# A minibinder against an actinomycete serine/threonine protein phosphatase

The target was a serine/threonine protein phosphatase from Actinomycetes, possibly a single domain of it. Its binding site combined a hydrophobic patch, exposed backbone along strands and loops, and several acidic side chains.

Target sequence: MSAPPPEGLPDPEDVFDHLRREDGEHVGYIEMSADGRFIPYDRLWVRRSEAMELDEAEAVLDAIGLRLLAEDWLLEEDDLQTGEASWTRVRIREIHRDRVIVARAMEDLSATNIAKSVDLIGAIELPLPTTRLRSAS

The binder had 63 residues, forming two helices joined by a loop.

Starting sequence: RDALEEALYRLQRSFRRFVKRFRASGGFTKESKKLFKERYKAYKEQFRELRRELREARREERQ

Predicted complex (target, then binder):
């Protein structure tokens, strides 16, 4: 039986932010591995490659860029009545170091205008890293 | 403008040489990781500053 561990973030002492050269946007993180190589992580803290040279790790993250914000994602929701996973199409609204905020594509805007206690209807905050998001493509 | 472009080239070259020496030292220690992070951060800040100055110099030439 193989059970990938639900792991937290790399040691902060081993990680630095990668800012894209063209515009200074924060497009990911790079971990310095013990063997002198570098491991690229995207803004969702997903490892994007094996350990590699620094310029290669930077290129990987530059190519991904901020496309995460332009993509559709599938959010896992519990269906307690059937016991099966339910996957809802969402878009990423905000990415922070330790969390991501997603929203359903079919959100009712008129309800948002009337909301009393919630700024965004259908917005869901997830801690990072998360296993509840996967690419819709 | 020529001076700014040369400064940017020299900054990038200097950083690449640092990375080469750092890699050749045989591995990361806690101390060497700290040094690398500080140097990388400084490089990125300097790079952004020079890029900003170059953009301003180019804009002023068009006025």
């Amino acid at each position: 039986m193989s059970a990938p561990p639900p792991e937290g973030l790399p040691d902060p002492e081993d990680v630095f932010d990668h800012l894209r050269r063209e515009d200074g946007e924060h497009v990911g993180y790079i971990e310095m591995s013990a063997d002198g190589r570098f491991i690229p992580y995207d803004r969702l803290w997903v490892r994007r490659s094996e350990a590699m040279e620094l310029d290669e790790a930077e290129a990987v993250l530059d190519a991904i860029g901020l496309r995460l914000l332009a993509e559709d994602w599938l959010l896992e929701e519990d269906d307690l009545q059937t016991g099966e996973a339910s996957w809802t199409r969402v878009r990423i609204r905000e990415i922070h170091r330790d969390r991501v905020i997603v929203a359903r594509a079919m959100e009712d805007l008129s309800a948002t205008n009337i909301a009393k206690s919630v700024d965004l209807i259908g917005a869901i905050e997830l801690p990072l890293p998360t296993t509840r998001l996967r690419s819709a493509s | 403008r020529d001076a700014l472009e040369e400064a940017l080239y020299r900054l990038q070259r200097s950083f690449r040489r640092f990375v080469k020496r750092f890699r050749a030292s045989g591995g990361f220690t806690k101390e060497s990781k700290k040094l690398f992070k500080e140097r990388y951060k400084a490089y990125k800040e300097q790079f952004r500053e020079l890029r900003r100055e170059l953009r301003e110099a180019r804009r002023e030439e068009r006025q």

Nothing here was measured: structures and outcomes alike were computed. Each mutant was compared with the reference, the best design up to that point, and built from it.

## The helical face and connecting loop

The mutant with F15W and F47L was predicted to bind more weakly than the starting design. F15 had rested against the target's L54, and F47 against its R21. Tryptophan may have been too bulky or leucine too small, but the mutant could not be placed reliably, and neither change was tried alone.

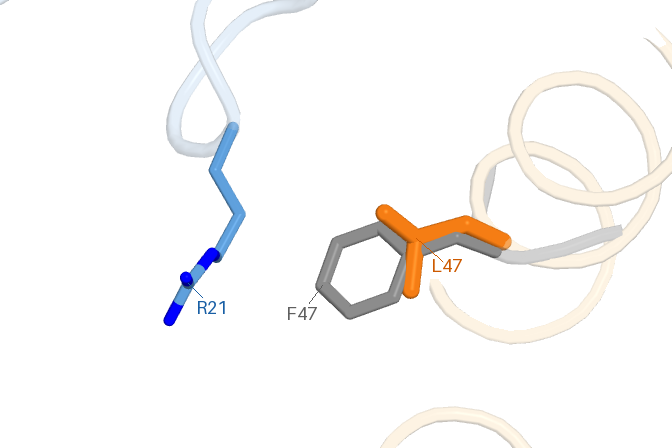
F47L overlaid on the reference pose, with the old side chain in gray, the new one in orange and the target's R21 in blue. Dashes in these pictures mark polar contacts in a single prediction; the text counts only contacts that most of the models share.

K33L with F36Q also weakened predicted binding. K33 had formed a salt bridge with the target's D14 and a hydrogen bond to its M32 backbone, while F36 had covered the target's hydrophobic F16, M32 and F38. No dependable pose emerged, but leucine cannot make those polar bonds, and glutamine seemed a poor partner for a nonpolar patch.

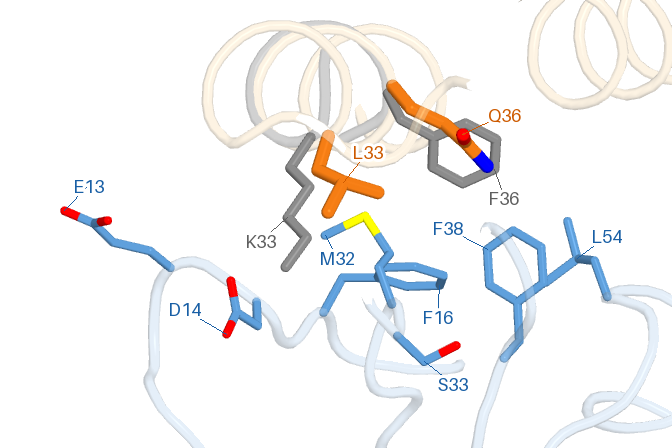
K33L and F36Q overlaid on the reference pose, near target residues D14, F16, M32 and F38.

K30R alone was expected to give a weaker binder. K30, early in helix 2, had paired with the target's E13, and the mutant's placement was uncertain. Since arginine keeps the positive charge, the contacts did not explain the result.

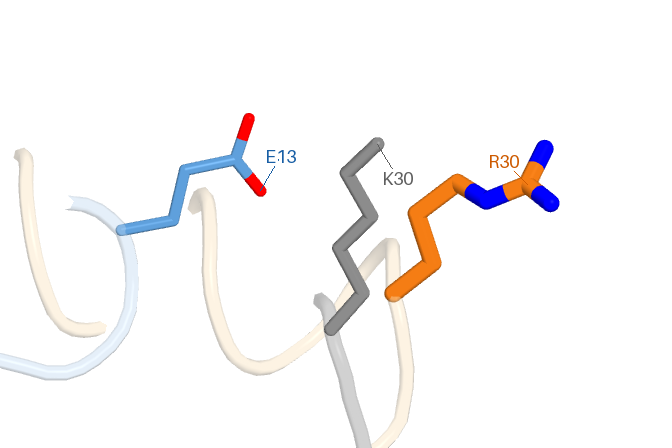
K30R beside the target's E13.

With F28Y and K44M, predicted binding was weaker. The loop residue F28 had nestled against the target's M32, S33, G36 and F38, and K44 had bonded to the target's L19 backbone and paired with its E58. The mutant had no trustworthy pose. Either a hydroxyl added to a snugly packed ring or methionine's lack of a side-chain hydrogen-bond donor could have been responsible.

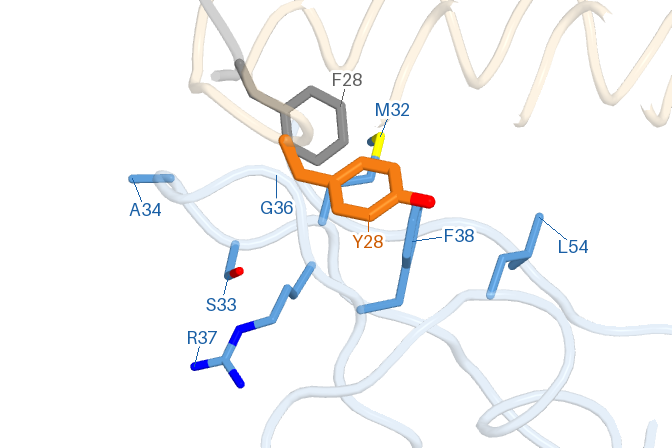
F28Y overlaid on the reference pose, among target residues M32, S33, G36 and F38.

## The two ends of helix 2

The mutant carrying R48H and R51Y was predicted to bind more tightly and became the reference. R48 had only grazed the target's L19, whereas H48 lay against target residues L19, R21 and G24 and hydrogen-bonded to the backbone of R20 and R21. Y51 traded arginine's bonds to the target's R21 and E22 backbone for packing against E22, and the binder's V19 lost contact with the target's L54. Rings may have fitted this target loop better than long, flexible arginines.

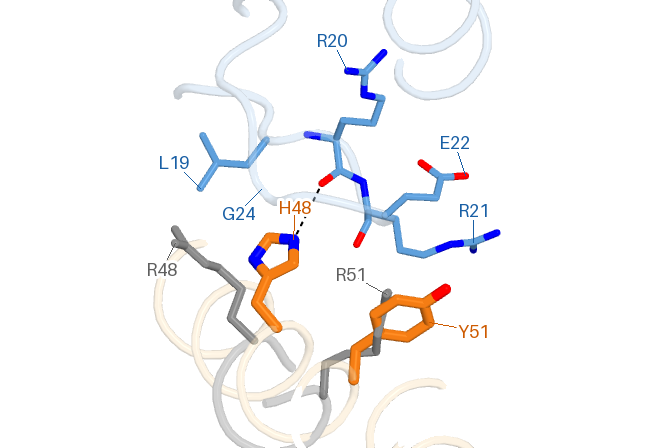
R48H and R51Y with target residues L19, R20, R21, E22 and G24.

Combining K30R with E38R left predicted binding about the same, and neither change was kept. R30 lost the salt bridge to the target's E13, and binder position 38 made no lasting contact before or after. That bridge therefore seemed dispensable here, although K30R alone had fared worse in the starting design.

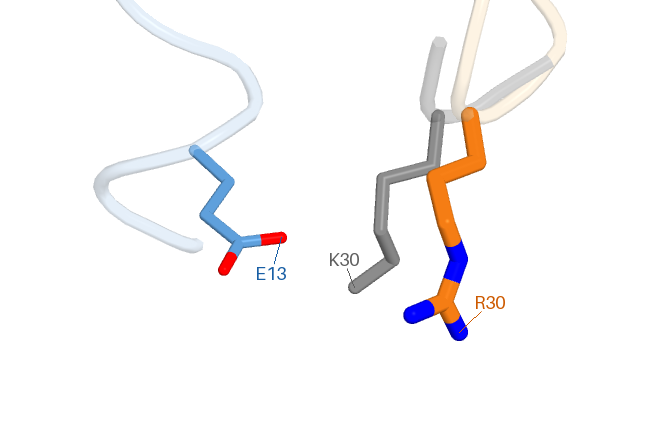
K30R and the target's E13.

R1L with H48R was expected to make a weaker binder. Position 1 had no stable contact in either form, while the restored R48 merely brushed the target's G24, giving up histidine's packing and backbone bonds. Elsewhere, the binder's R16 gained a salt bridge to the target's D55, and the binder's R23 lost its bond to the target's G36 backbone. The reversal suggested that H48 had supplied much of the earlier gain.

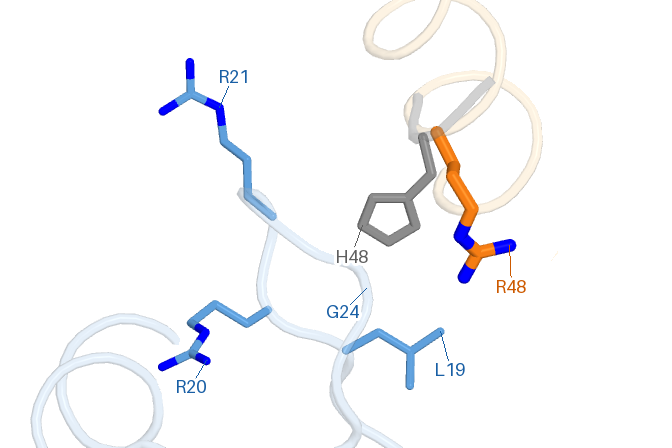
H48R with target residues L19, R20, R21 and G24.

Predicted binding was weaker for Q12A with Y51S. Alanine dropped a glancing contact with the target's R21, serine no longer reached its E22, and the binder's H48 lost its bond to the target's R20 backbone. Removing the tyrosine ring seemed the likelier cause, though the changes were not separated.

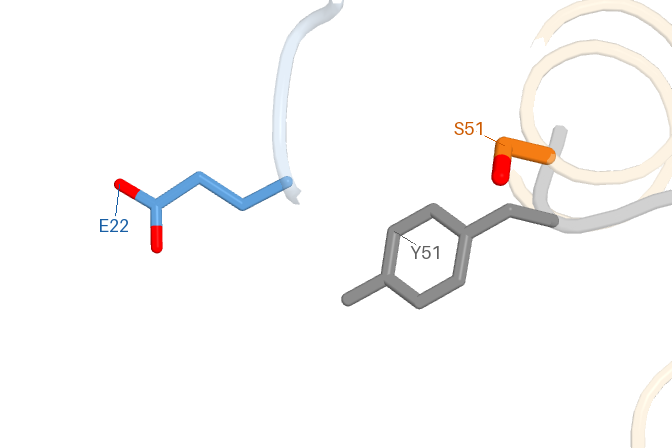
Y51S beside the target's E22.

## Helix 2 along the target's backbone

The K37H mutant was predicted to bind far more weakly. K37 had stretched across the target's F16 and M32 to hydrogen-bond with the backbone of its P12 and V15. With histidine, the binder could not be positioned with confidence. Lysine's nonpolar stem and charged tip probably did two jobs that a short, mostly neutral ring could not combine.

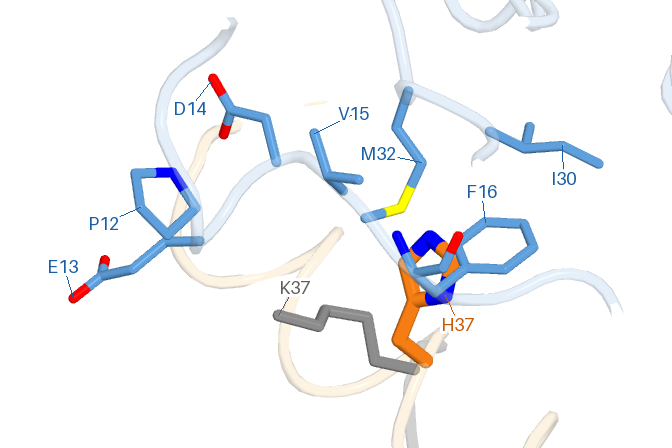
K37H overlaid on the reference pose, near target residues P12, V15, F16 and M32.

K44Q strengthened predicted binding and was carried into the new reference. Glutamine gave up the salt bridge to the target's E58, but kept the bond to its L19 backbone, added one to its D17 backbone and packed against L19. The binder's V19 regained the target's L54, while H48 lost its bond to the target's R20. An amide can both donate and accept hydrogen bonds, which plausibly suited the exposed strand better than lysine's charge.

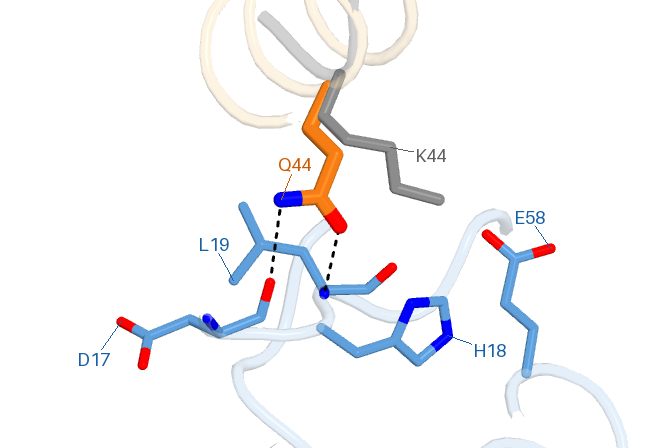
K44Q with target residues D17, H18, L19 and E58.

The H48W mutant was expected to be a weaker binder. Histidine had touched the target's L19, R21 and G24 and bonded to the R21 backbone. Tryptophan instead lay against the target's E22, D23 and G24 without that bond, suggesting that the larger ring did not fit the same niche.

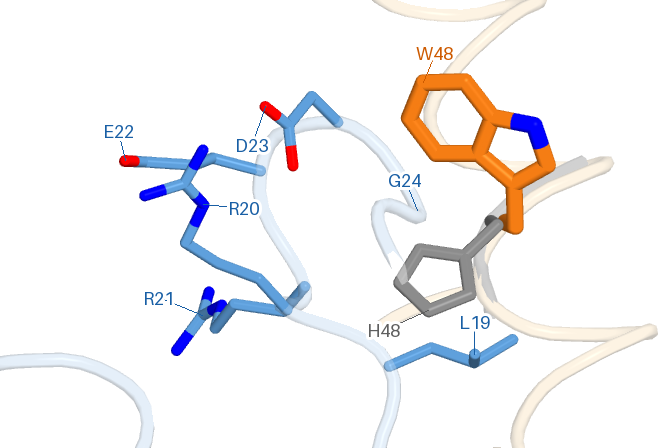
H48W along target residues L19 to G24.

## The hydrophobic patch and its surroundings

R23L together with F36I made predicted binding much weaker. R23 had linked helix 1 to the target's G36 backbone and E53 carboxylate, and F36 had sat on the hydrophobic patch. No reliable complex was obtained, and the lost polar bonds, the lost aromatic ring or both may have mattered.

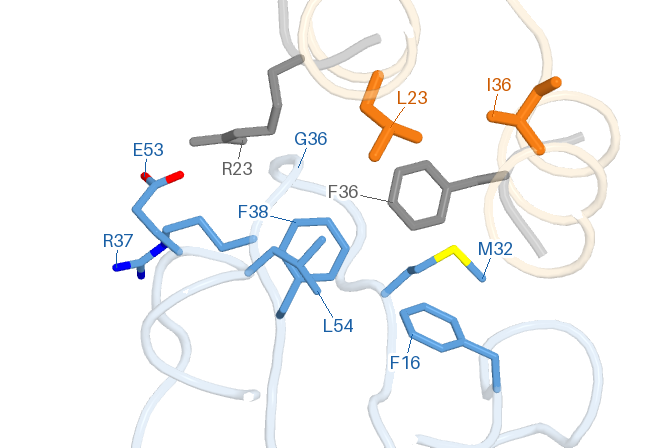
R23L and F36I overlaid on the reference pose, near target residues F16, M32, G36, F38 and E53.

The mutant with F36Y and K37P was predicted to bind far more weakly. Both original residues had contacted the target's F16 and M32, and the mutant's pose was unresolved. Proline cannot supply lysine's hydrogen bonds and probably distorted helix 2, so little could be learned about tyrosine itself.

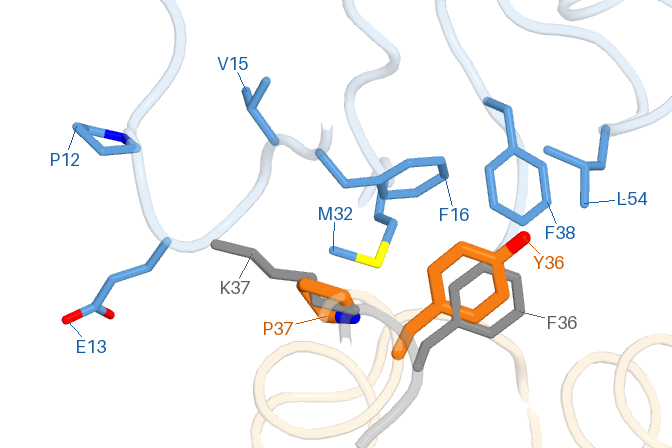
F36Y and K37P overlaid on the reference pose, near target residues P12, V15, F16, M32 and F38.

F36L with Q44L was expected to yield a much weaker binder. These changes removed the ring from the hydrophobic patch and the amide that had bonded to the target's D17 and L19 backbone. The new contacts could not be established, but hydrophobicity alone apparently did not replace what was lost.

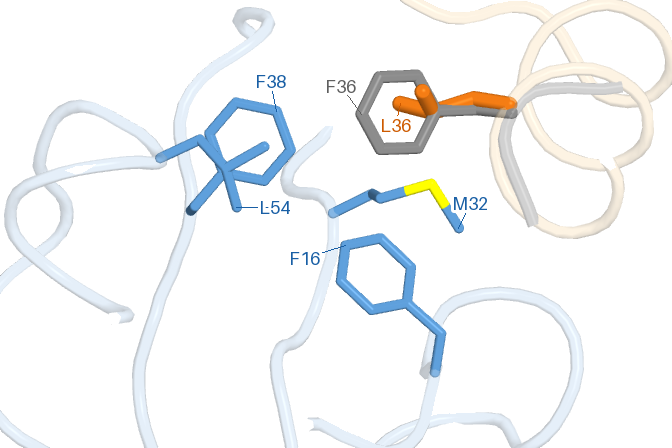
F36L with target residues F16, M32, F38 and L54.

With F22Y and L54I, the binder was predicted to bind more tightly, and both changes entered the reference. F22 had made no persistent contact, whereas Y22 leaned from helix 1 onto the target's F38. The binder's F36 also gained contact with the target's L54. The binder's own position 54 had no steady contact in either form, so wider coverage of the patch through Y22 was the likelier, though unproven, explanation.

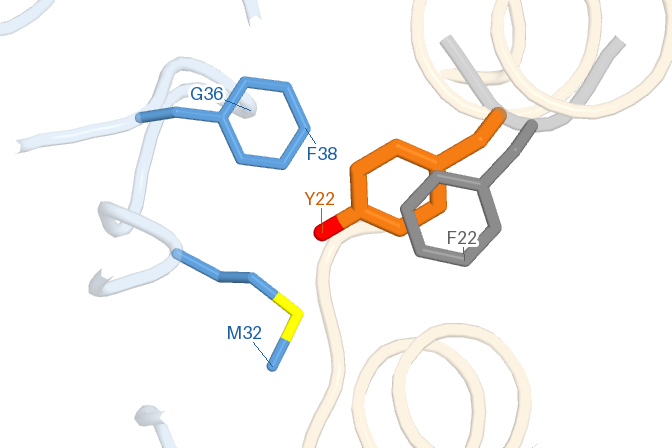
F22Y with target residues M32, G36 and F38.

Predicted binding was far weaker for K33L with F36L. K33 had held the target's D14 and M32, and F36 had by then spanned its F16, M32, F38 and L54. The mutant found no well-defined position, perhaps because it lost both a polar anchor at the rim and aromatic packing at the center.

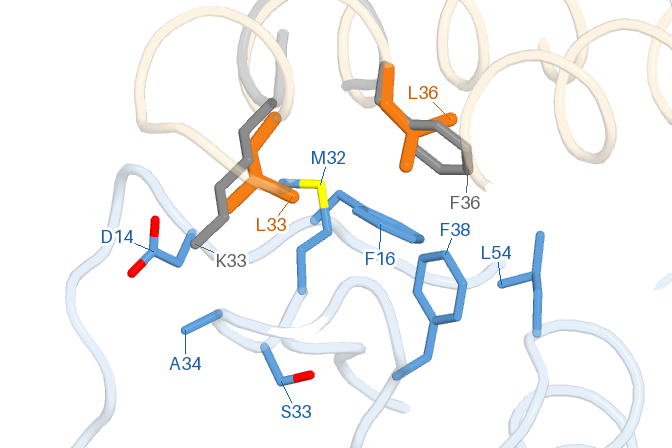
K33L and F36L overlaid on the reference pose, near target residues D14, F16, M32, F38 and L54.

## Other positions on helix 2

The mutant with K34R and E61L was predicted to bind about as tightly as the reference, which was retained. Neither position engaged the target consistently before or after. The binder's H48 regained its bond to the target's R20 backbone, without evident benefit.

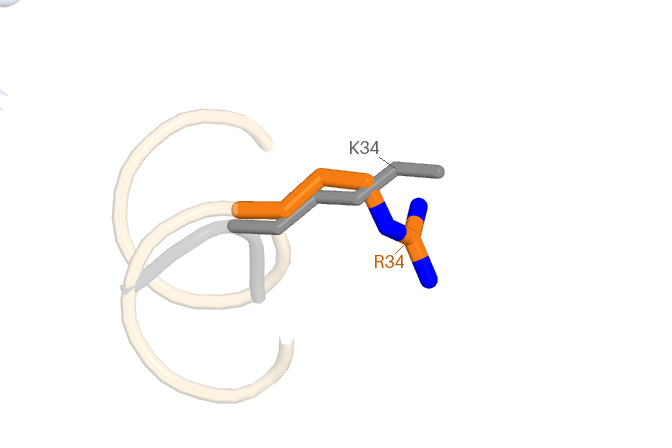
K34R, with no target residue close enough to be drawn.

## The whole interface

The best design carried F22Y, K44Q, R48H, R51Y and L54I. It was predicted to bind far more tightly than the start, and its interface was modelled with confidence.

Final sequence: RDALEEALYRLQRSFRRFVKRYRASGGFTKESKKLFKERYKAYQEQFHELYREIREARREERQ

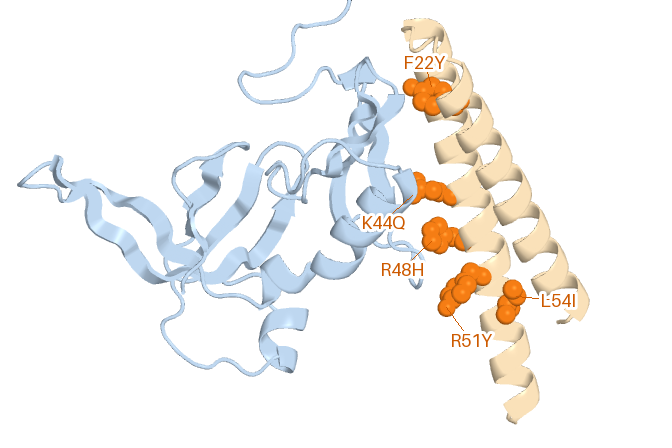
The final complex, with the target in pale blue, the binder in pale orange and the side chains that differ from the start as orange spheres.

The predictions favored aromatic cover for the target's hydrophobic patch of F16, M32, F38 and L54. The binder supplied F36 at the center, with Y22, Y40, F15 and the smaller V19 around it, and F28 beside the target's D35 and G36. Every mutant that replaced F36 was predicted to bind more weakly, although each also carried a second change.

Around the patch, the predictions favored side chains that hydrogen-bonded to the target's backbone, most clearly lysine at binder position 37 and glutamine at 44. The binder's R23 and K33 combined such bonds with salt bridges to the target's E53 and D14. Against the target's R21 to G24 loop, histidine at 48 and tyrosine at 51 fared best, both through packing in the final design.

The predictions argued against shortening K37, placing arginine or tryptophan at 48, and combinations that stripped away interface rings or swapped backbone-bonding side chains for aliphatic ones.